User: The target is vipericidin from Anolis.

Target sequence: MERCWVSLLLLGSVSANVFLRDTPPLSYNKAQVAVVKQFNIEATPPNLYRLVSADPVPKWNPTSSDFQSFPLKIKETVCHGDPEKIKVDKCAFKANGITQTCTAGYQYKGGNPPKAQTFILCKKVK

Starting nanobody, numbered sequentially: QVQLVETGGGLVQPGGSLRLSCTASGFTFSSSYMTWYRQAPGKQRELVAVISDDGIQTNYTDSVRGRFTISRDNTKNMVYLQMNSLKPEDTAVYYCNVLNSNSWGQGTQVTVSS

Computed backbone of the complex, before any changes:
Amino acid sequence: MERCWVSLLLLGSVSANVFLRDTPPLSYNKAQVAVVKQFNIEATPPNLYRLVSADPVPKWNPTSSDFQSFPLKIKETVCHGDPEKIKVDKCAFKANGITQTCTAGYQYKGGNPPKAQTFILCKKVK
Amino acid sequence: QVQLVETGGGLVQPGGSLRLSCTASGFTFSSSYMTWYRQAPGKQRELVAVISDDGIQTNYTDSVRGRFTISRDNTKNMVYLQMNSLKPEDTAVYYCNVLNSNSWGQGTQVTVSS
Repeated sequence: MERCWVSLLLLGSVSANVFLRDTPPLSYNKAQVAVVKQFNIEATPPNLYRLVSADPVPKWNPTSSDFQSFPLKIKETVCHGDPEKIKVDKCAFKANGITQTCTAGYQYKGGNPPKAQTFILCKKVK
Repeated sequence: QVQLVETGGGLVQPGGSLRLSCTASGFTFSSSYMTWYRQAPGKQRELVAVISDDGIQTNYTDSVRGRFTISRDNTKNMVYLQMNSLKPEDTAVYYCNVLNSNSWGQGTQVTVSS
């Protein structure tokens, strides 16, 4: 069934997408890359989004059982296509492109191989 | 002083349904993202579902996607988890929380067995 288009049809409201995915344990820099890629894969935007900024997290621990979250900002780029193949950090920002403010989350799940779980929640900014 | 009270757990057969409720206080509920977690015996507490402050955006861990629905009522400071098509592996204590809080309620036990 066609569940992949639901988040694009929220009439008259701010659309922010939240996606939970398993991943290997990640450093903070890699977690930032992973949640932006996760957003592009799951939201399927016509223009891919790139990280604008994320606050530092000095006590980041990739294997902590505590839930860790961080704010970040993303913005539309001029790039289109498969987020699995395109490195968005090389894409120019789109002039007057949509900016979104996001909260991302990370939790170590353990296991063999070791896994972590991530999500990203975003809201459009005008 | 975040305070969280979970209710609605119980014993149910596989394929059954339960609706969990969470009453929250001690923070600005309507501007906070809310979460459901679960903890099975001998396992770490894991995130199950998350909902944005306005209730528009939701997501779920893969094992519950399509079976569980998180919702909220900002006029009542309540969060809900509708659990359908329950499986024995859903057996756990379920907790709600505000995002980034280390304060926990007592949780509500869900047991799914034949």

Expert: All structures and outcomes here are computed predictions, and none has been checked by experiment.

User: What do F29→S and Y33→P do in the binder's CDR1?

Expert: Predicted binding is essentially unchanged, so the starting design remains the template that candidates are compared with. Position 29 has no stable contact either way. Proline gives up the tyrosine's packing against target T103 and L121, and binder L47 loses target F67, which suggests these contacts are dispensable.

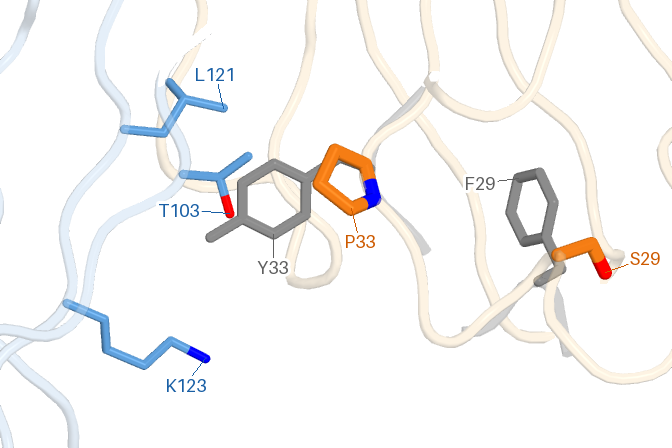
Y33→P and F29→S with target T103, L121 and K123, showing old side chains in gray, new ones in orange and target residues in blue. Each close-up shows one of several predicted models, with close polar atoms joined by dashes; a bond that most other predictions lack is treated as absent in the text.

User: What about D54→V and Q57→H in CDR2, with L99→F in CDR3?

Expert: This candidate underperforms in silico. In the template, D54 forms a salt bridge with target K123, Q57 lies against target L121, and L99 meets target F67. Valine cannot pair with a charge, but the new complex is too uncertain to show which swap matters.

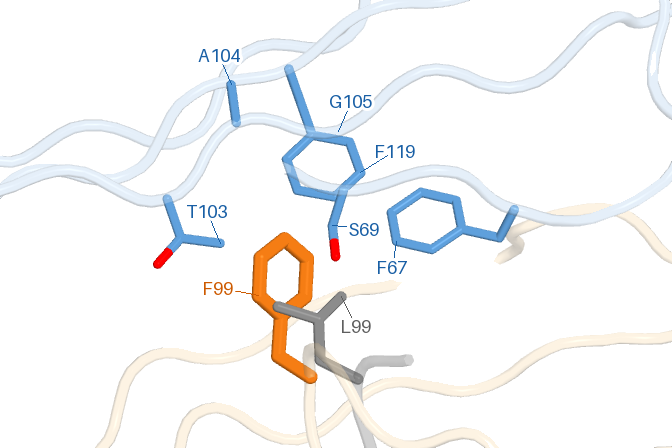
L99→F with target F67, S69, T103 and F119.

User: And D53→H with L99→D?

Expert: Predicted affinity decreases. Binder D53 also pairs with target K123, and mostly neutral histidine is a poor substitute, while aspartate puts a charge where leucine touched the target's F67 ring. Either could hurt, though no reliable structure emerges to confirm it.

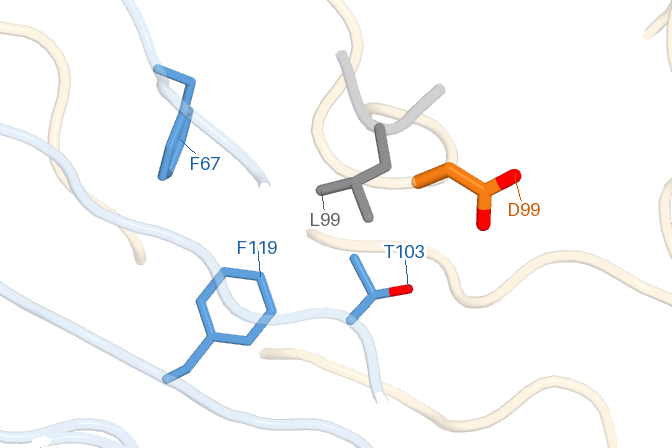
L99→D with target F67, T103 and F119.

User: How does D54→V fare alongside L99→T?

Expert: The pair is predicted to impair binding. It removes an acid facing target K123 and leaves a shorter, more polar side chain to reach target F67. The binder cannot be placed with confidence, so these remain possible causes only.

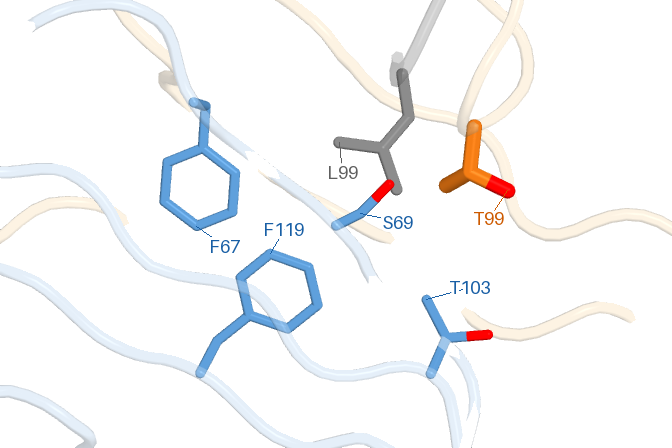
L99→T with target F67, S69, T103 and F119.

User: What does N100→T do alone in CDR3?

Expert: It leaves predicted affinity about the same. Asparagine rests against target S69 and hydrogen-bonds to it, whereas threonine only grazes it. The salt bridge from binder D54 to target K123 also disappears, so neither link looks essential.

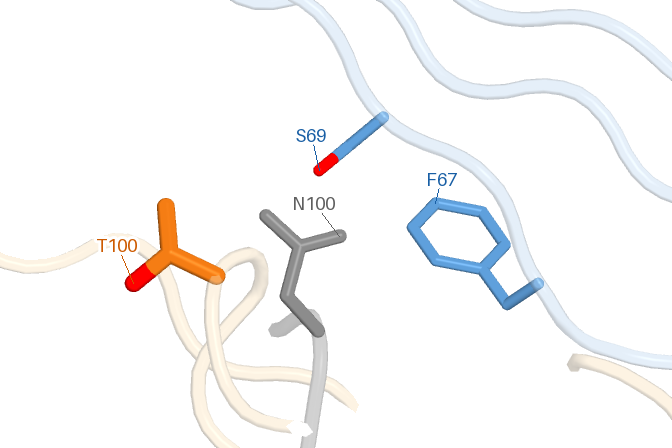
N100→T with target F67 and S69.

User: What happens with Y33→G, L99→K and, in CDR2, N59→Y?

Expert: Predicted binding is reduced. In the template, N59 hydrogen-bonds to the backbone of target V18 and sits against target F19. Tyrosine may fit poorly there, or lysine may be unwelcome beside target F67, while glycine strips away the ring at binder position 33. With the binding mode unresolved, the effects cannot be separated.

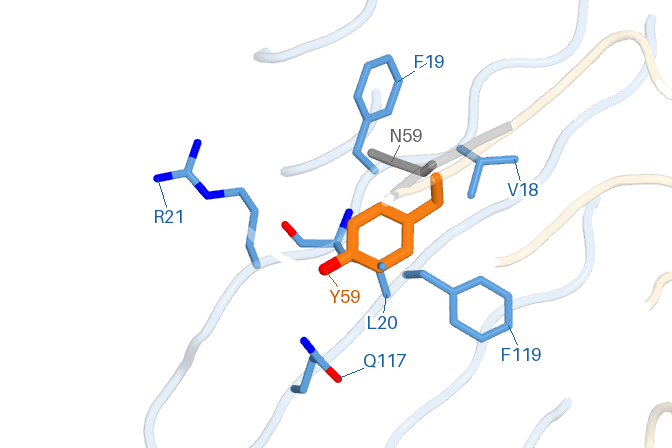
N59→Y, overlaid on the template's pose, with target V18, F19, L20 and F119.

User: And N100→H?

Expert: Predicted binding is unchanged. Histidine keeps both the hydrogen bond and the packing with target S69. Its ring nitrogens can plausibly do the same job as asparagine's amide, without adding anything.

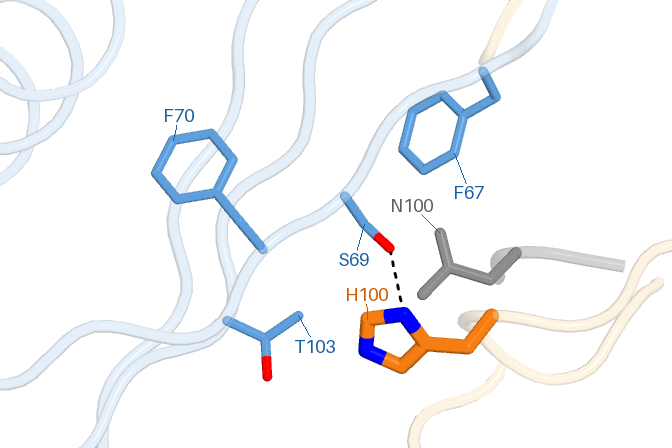
N100→H with target F67, S69, F70 and T103.

User: What about Y33→L with T58→R in CDR2?

Expert: The candidate performs on a par with the template in silico. Leucine covers target T103 and L121 as tyrosine did, so that contact needs no aromatic ring. The binder repositions, and arginine brushes target S15, A16 and V18, where threonine had no lasting contact.

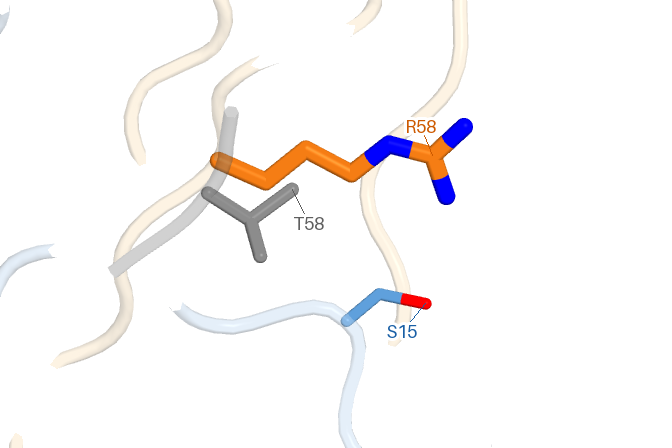
T58→R with target S15.

User: Suppose T58→R comes with I56→V, also in CDR2, and L99→G?

Expert: Predicted affinity stays level, and the template is still the starting design. Valine loses isoleucine's contact with target L10 and skims V14 and A16, while arginine skims target A16 to V18. Glycine makes no stable contact, but binder N100 now meets target F67 and binder Y33 reaches target F119, perhaps compensating. Binder D54 loses its salt bridge, and binder D62 nears the like-charged target D22.

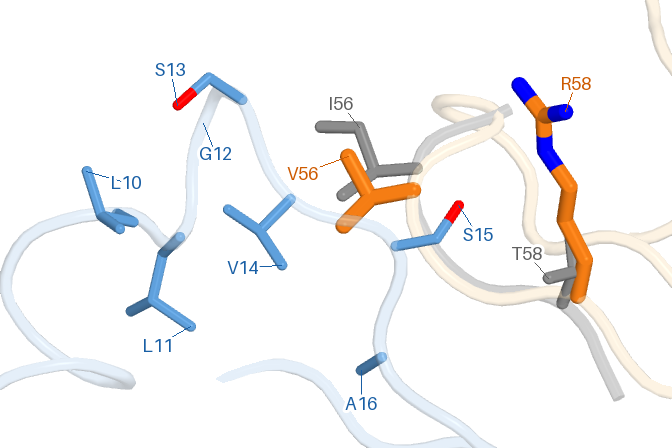
I56→V and T58→R with the target stretch from L10 to A16.

User: How do Y33→K, D54→N and N59→H do together?

Expert: Predicted affinity is lower. Lysine brings a charge to the site facing target T103 and L121, asparagine removes one opposite target K123, and histidine alters the contact with target V18 and F19. No dependable complex is obtained, so no single swap can be blamed.

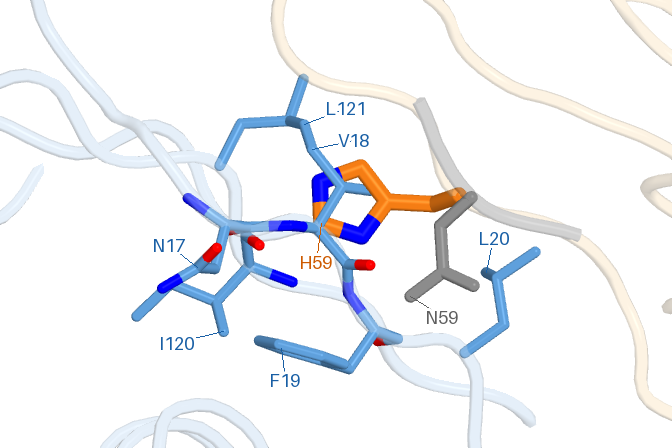
N59→H, overlaid on the template's pose, with target V18, F19, L20 and L121.

User: What about Q57→F and T58→A in CDR2?

Expert: These swaps are predicted to impair binding. Binder Q57 lies against target L121, while T58 has no steady partner. Phenylalanine might seem suited to a leucine neighbor, but it is bulkier and lacks glutamine's polar tip. The placement is too doubtful to say whether that is the cause.

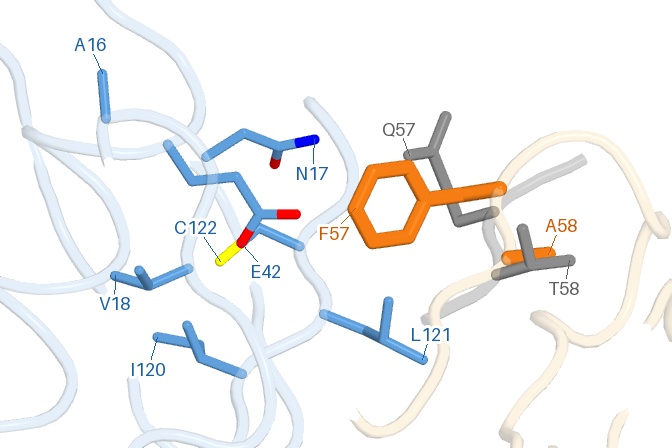
Q57→F and T58→A with target V18, E42, L121 and C122.

User: And I56→E with T58→F?

Expert: This candidate outperforms the template in silico and replaces it. Glutamate abandons isoleucine's contact with target L10, phenylalanine lightly touches target L121, and binder Q57 gains packing against target C122. CDR2 may sit better along that target strand, but these modest changes do not fully explain the gain, and neither swap is tested alone.

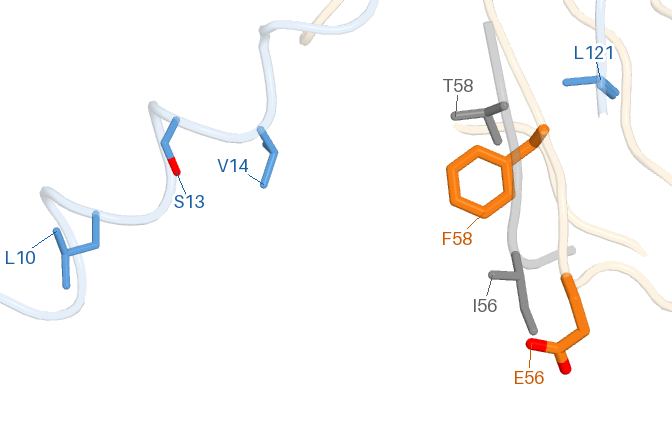
T58→F and I56→E with target L10, S13, V14 and L121.

User: What does N59→H do by itself on this template?

Expert: Predicted affinity increases sharply, and the swap is carried forward. Asparagine lay against target F19 and L121; with the binder reseated, histidine lies against F119 and L121. Binder L99 trades target F67 for F119, binder Q44 hydrogen-bonds to the backbone of target S65, and binder Q57 loses target C122.

A compact, polar ring probably suits this aromatic and aliphatic patch. The same swap appeared in a candidate that underperformed in silico, so its companions or the earlier template presumably masked the benefit.

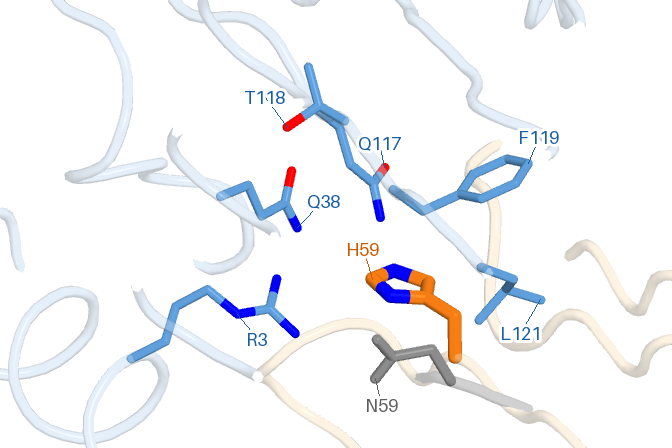
N59→H, with the previous binder overlaid on the new pose, beside target Q38, Q117, F119 and L121.

User: What about D54→E, F58→W and N100→V?

Expert: Predicted binding is greatly reduced. In the template, N100 hydrogen-bonds to target S69, including its backbone, which valine's side chain cannot do. Glutamate lengthens the acid facing target K123, and tryptophan enlarges a ring that only grazed target L121. The complex is poorly defined, leaving the cause open.

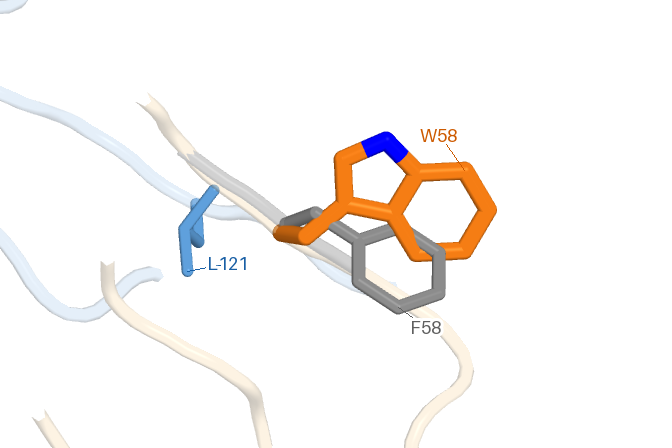
F58→W, overlaid on the template's pose, with target L121.

User: And Y33→N, F58→T and N100→D?

Expert: Predicted binding is improved, making this the new template. Asparagine keeps target L121 but releases T103, the restored threonine brushes target V18 instead of L121, and aspartate retains a hydrogen bond to target S69 with less contact overall.

The binder also settles differently. Its L47 leaves target F67 for L20 and forms a backbone hydrogen bond with target Q107, and its Q57 bonds to the backbone of target C122. Binder V50 loses target L121, and binder D54 loses its salt bridge. The benefit may come from this rearrangement, but no one swap can claim it.

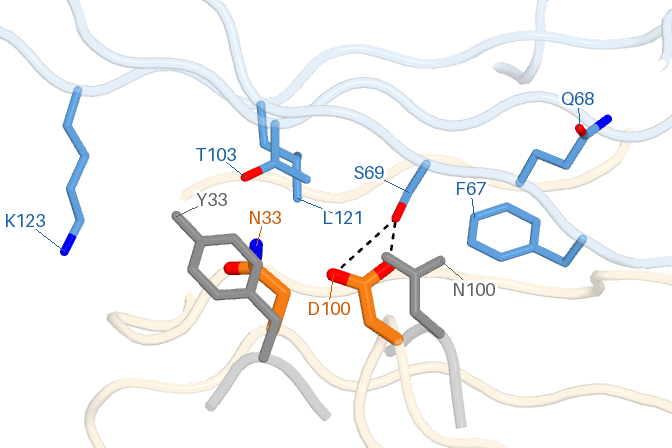
N100→D and Y33→N with target F67, S69, T103 and L121.

User: How do N33→W and H59→S fare?

Expert: Predicted affinity is far lower. In this template, H59 nestles against target V18, F19 and F119 and hydrogen-bonds to target E42. Serine manages only a bond to the V18 backbone and contact with target L121, and binder L99 loses target F119.

Tryptophan adds target T103 to the L121 contact, binder L47 regains target F67, and the binder's D54 salt bridge returns, yet these do not compensate. Losing histidine is the likelier cause, given its effect alone, though tryptophan may contribute.

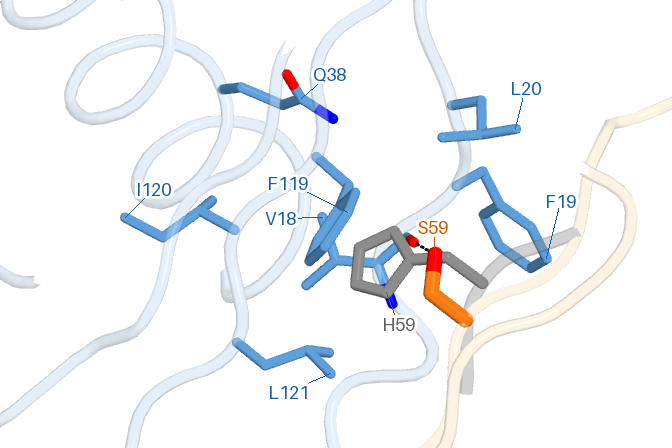
H59→S with target V18, F19, Q38, F119 and L121.

User: What about S52→G and Q57→S in CDR2, with D100→W?

Expert: The candidate underperforms badly in silico. Binder S52 and Q57 both lie against target L121, with Q57 also bonding to the C122 backbone, so shortening them could uncover that strand. Tryptophan replaces the small acid bonded to target S69. These are inferences from the template, since the candidate has no trustworthy placement.

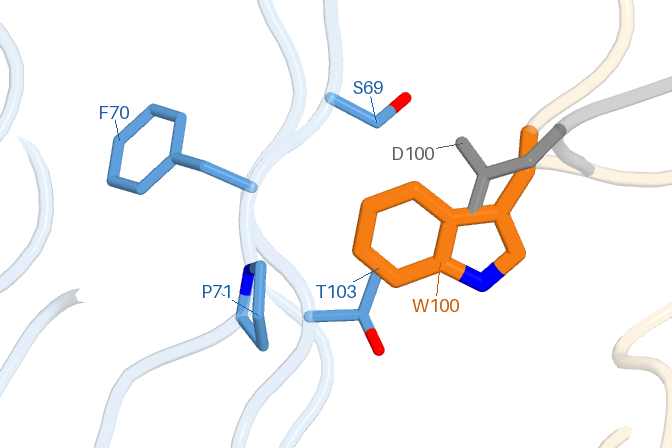
D100→W with target S69, F70, P71 and T103.

User: Which design comes out best overall?

Expert: It is the one carrying Y33→N, I56→E, N59→H and N100→D, with position 58 back to threonine. Its predicted binding is far better than the starting design's, and its interface is modelled with confidence.

Final sequence: QVQLVETGGGLVQPGGSLRLSCTASGFTFSSSNMTWYRQAPGKQRELVAVISDDGEQTHYTDSVRGRFTISRDNTKNMVYLQMNSLKPEDTAVYYCNVLDSNSWGQGTQVTVSS

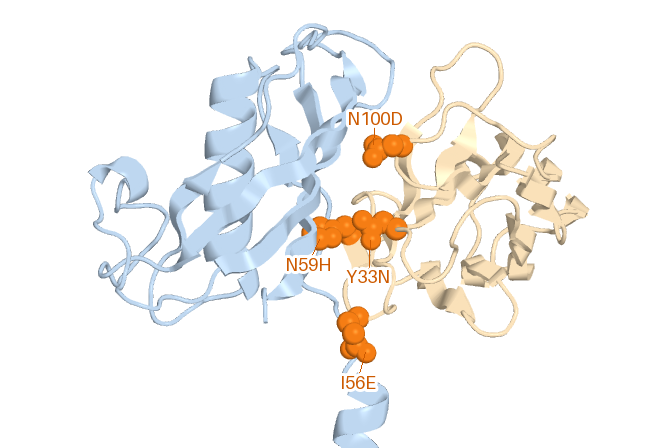
The final complex, with the target in pale blue, the binder in pale orange and side chains that differ from the start as orange spheres.

User: What does this target want from a binder?

Expert: The predictions favor covering the target's hydrophobic V18, F19, L20, F67, F119 and L121, with polar links around them. The clearest preference is histidine at binder position 59, which combines ring packing with a hydrogen bond to target E42. Binder L47, V50 and L99 supply aliphatic contact with target F119, while N33, S52 and Q57 meet target L121, and Q57 also bonds to the C122 backbone.

At the edges, the predictions favor an acid at binder position 53 for target K123 and a modest polar side chain at 100 for target S69. The framework contributes too: binder Y37 meets target F67, R45 and L47 make backbone bonds with target Q107, E46 pairs with target K109, and Y60 bonds backbone to backbone with target V18 and L20.

Binder positions 33 and 58 accept varied side chains, and 56 need not be hydrophobic. The predictions argue against shrinking H59, replacing Q57, or putting a charged or aromatic residue at 99. Every candidate replacing D54 also underperforms in silico, although its salt bridge appears dispensable. All these cautions come from combined swaps, so they are less certain than the predicted benefit of H59.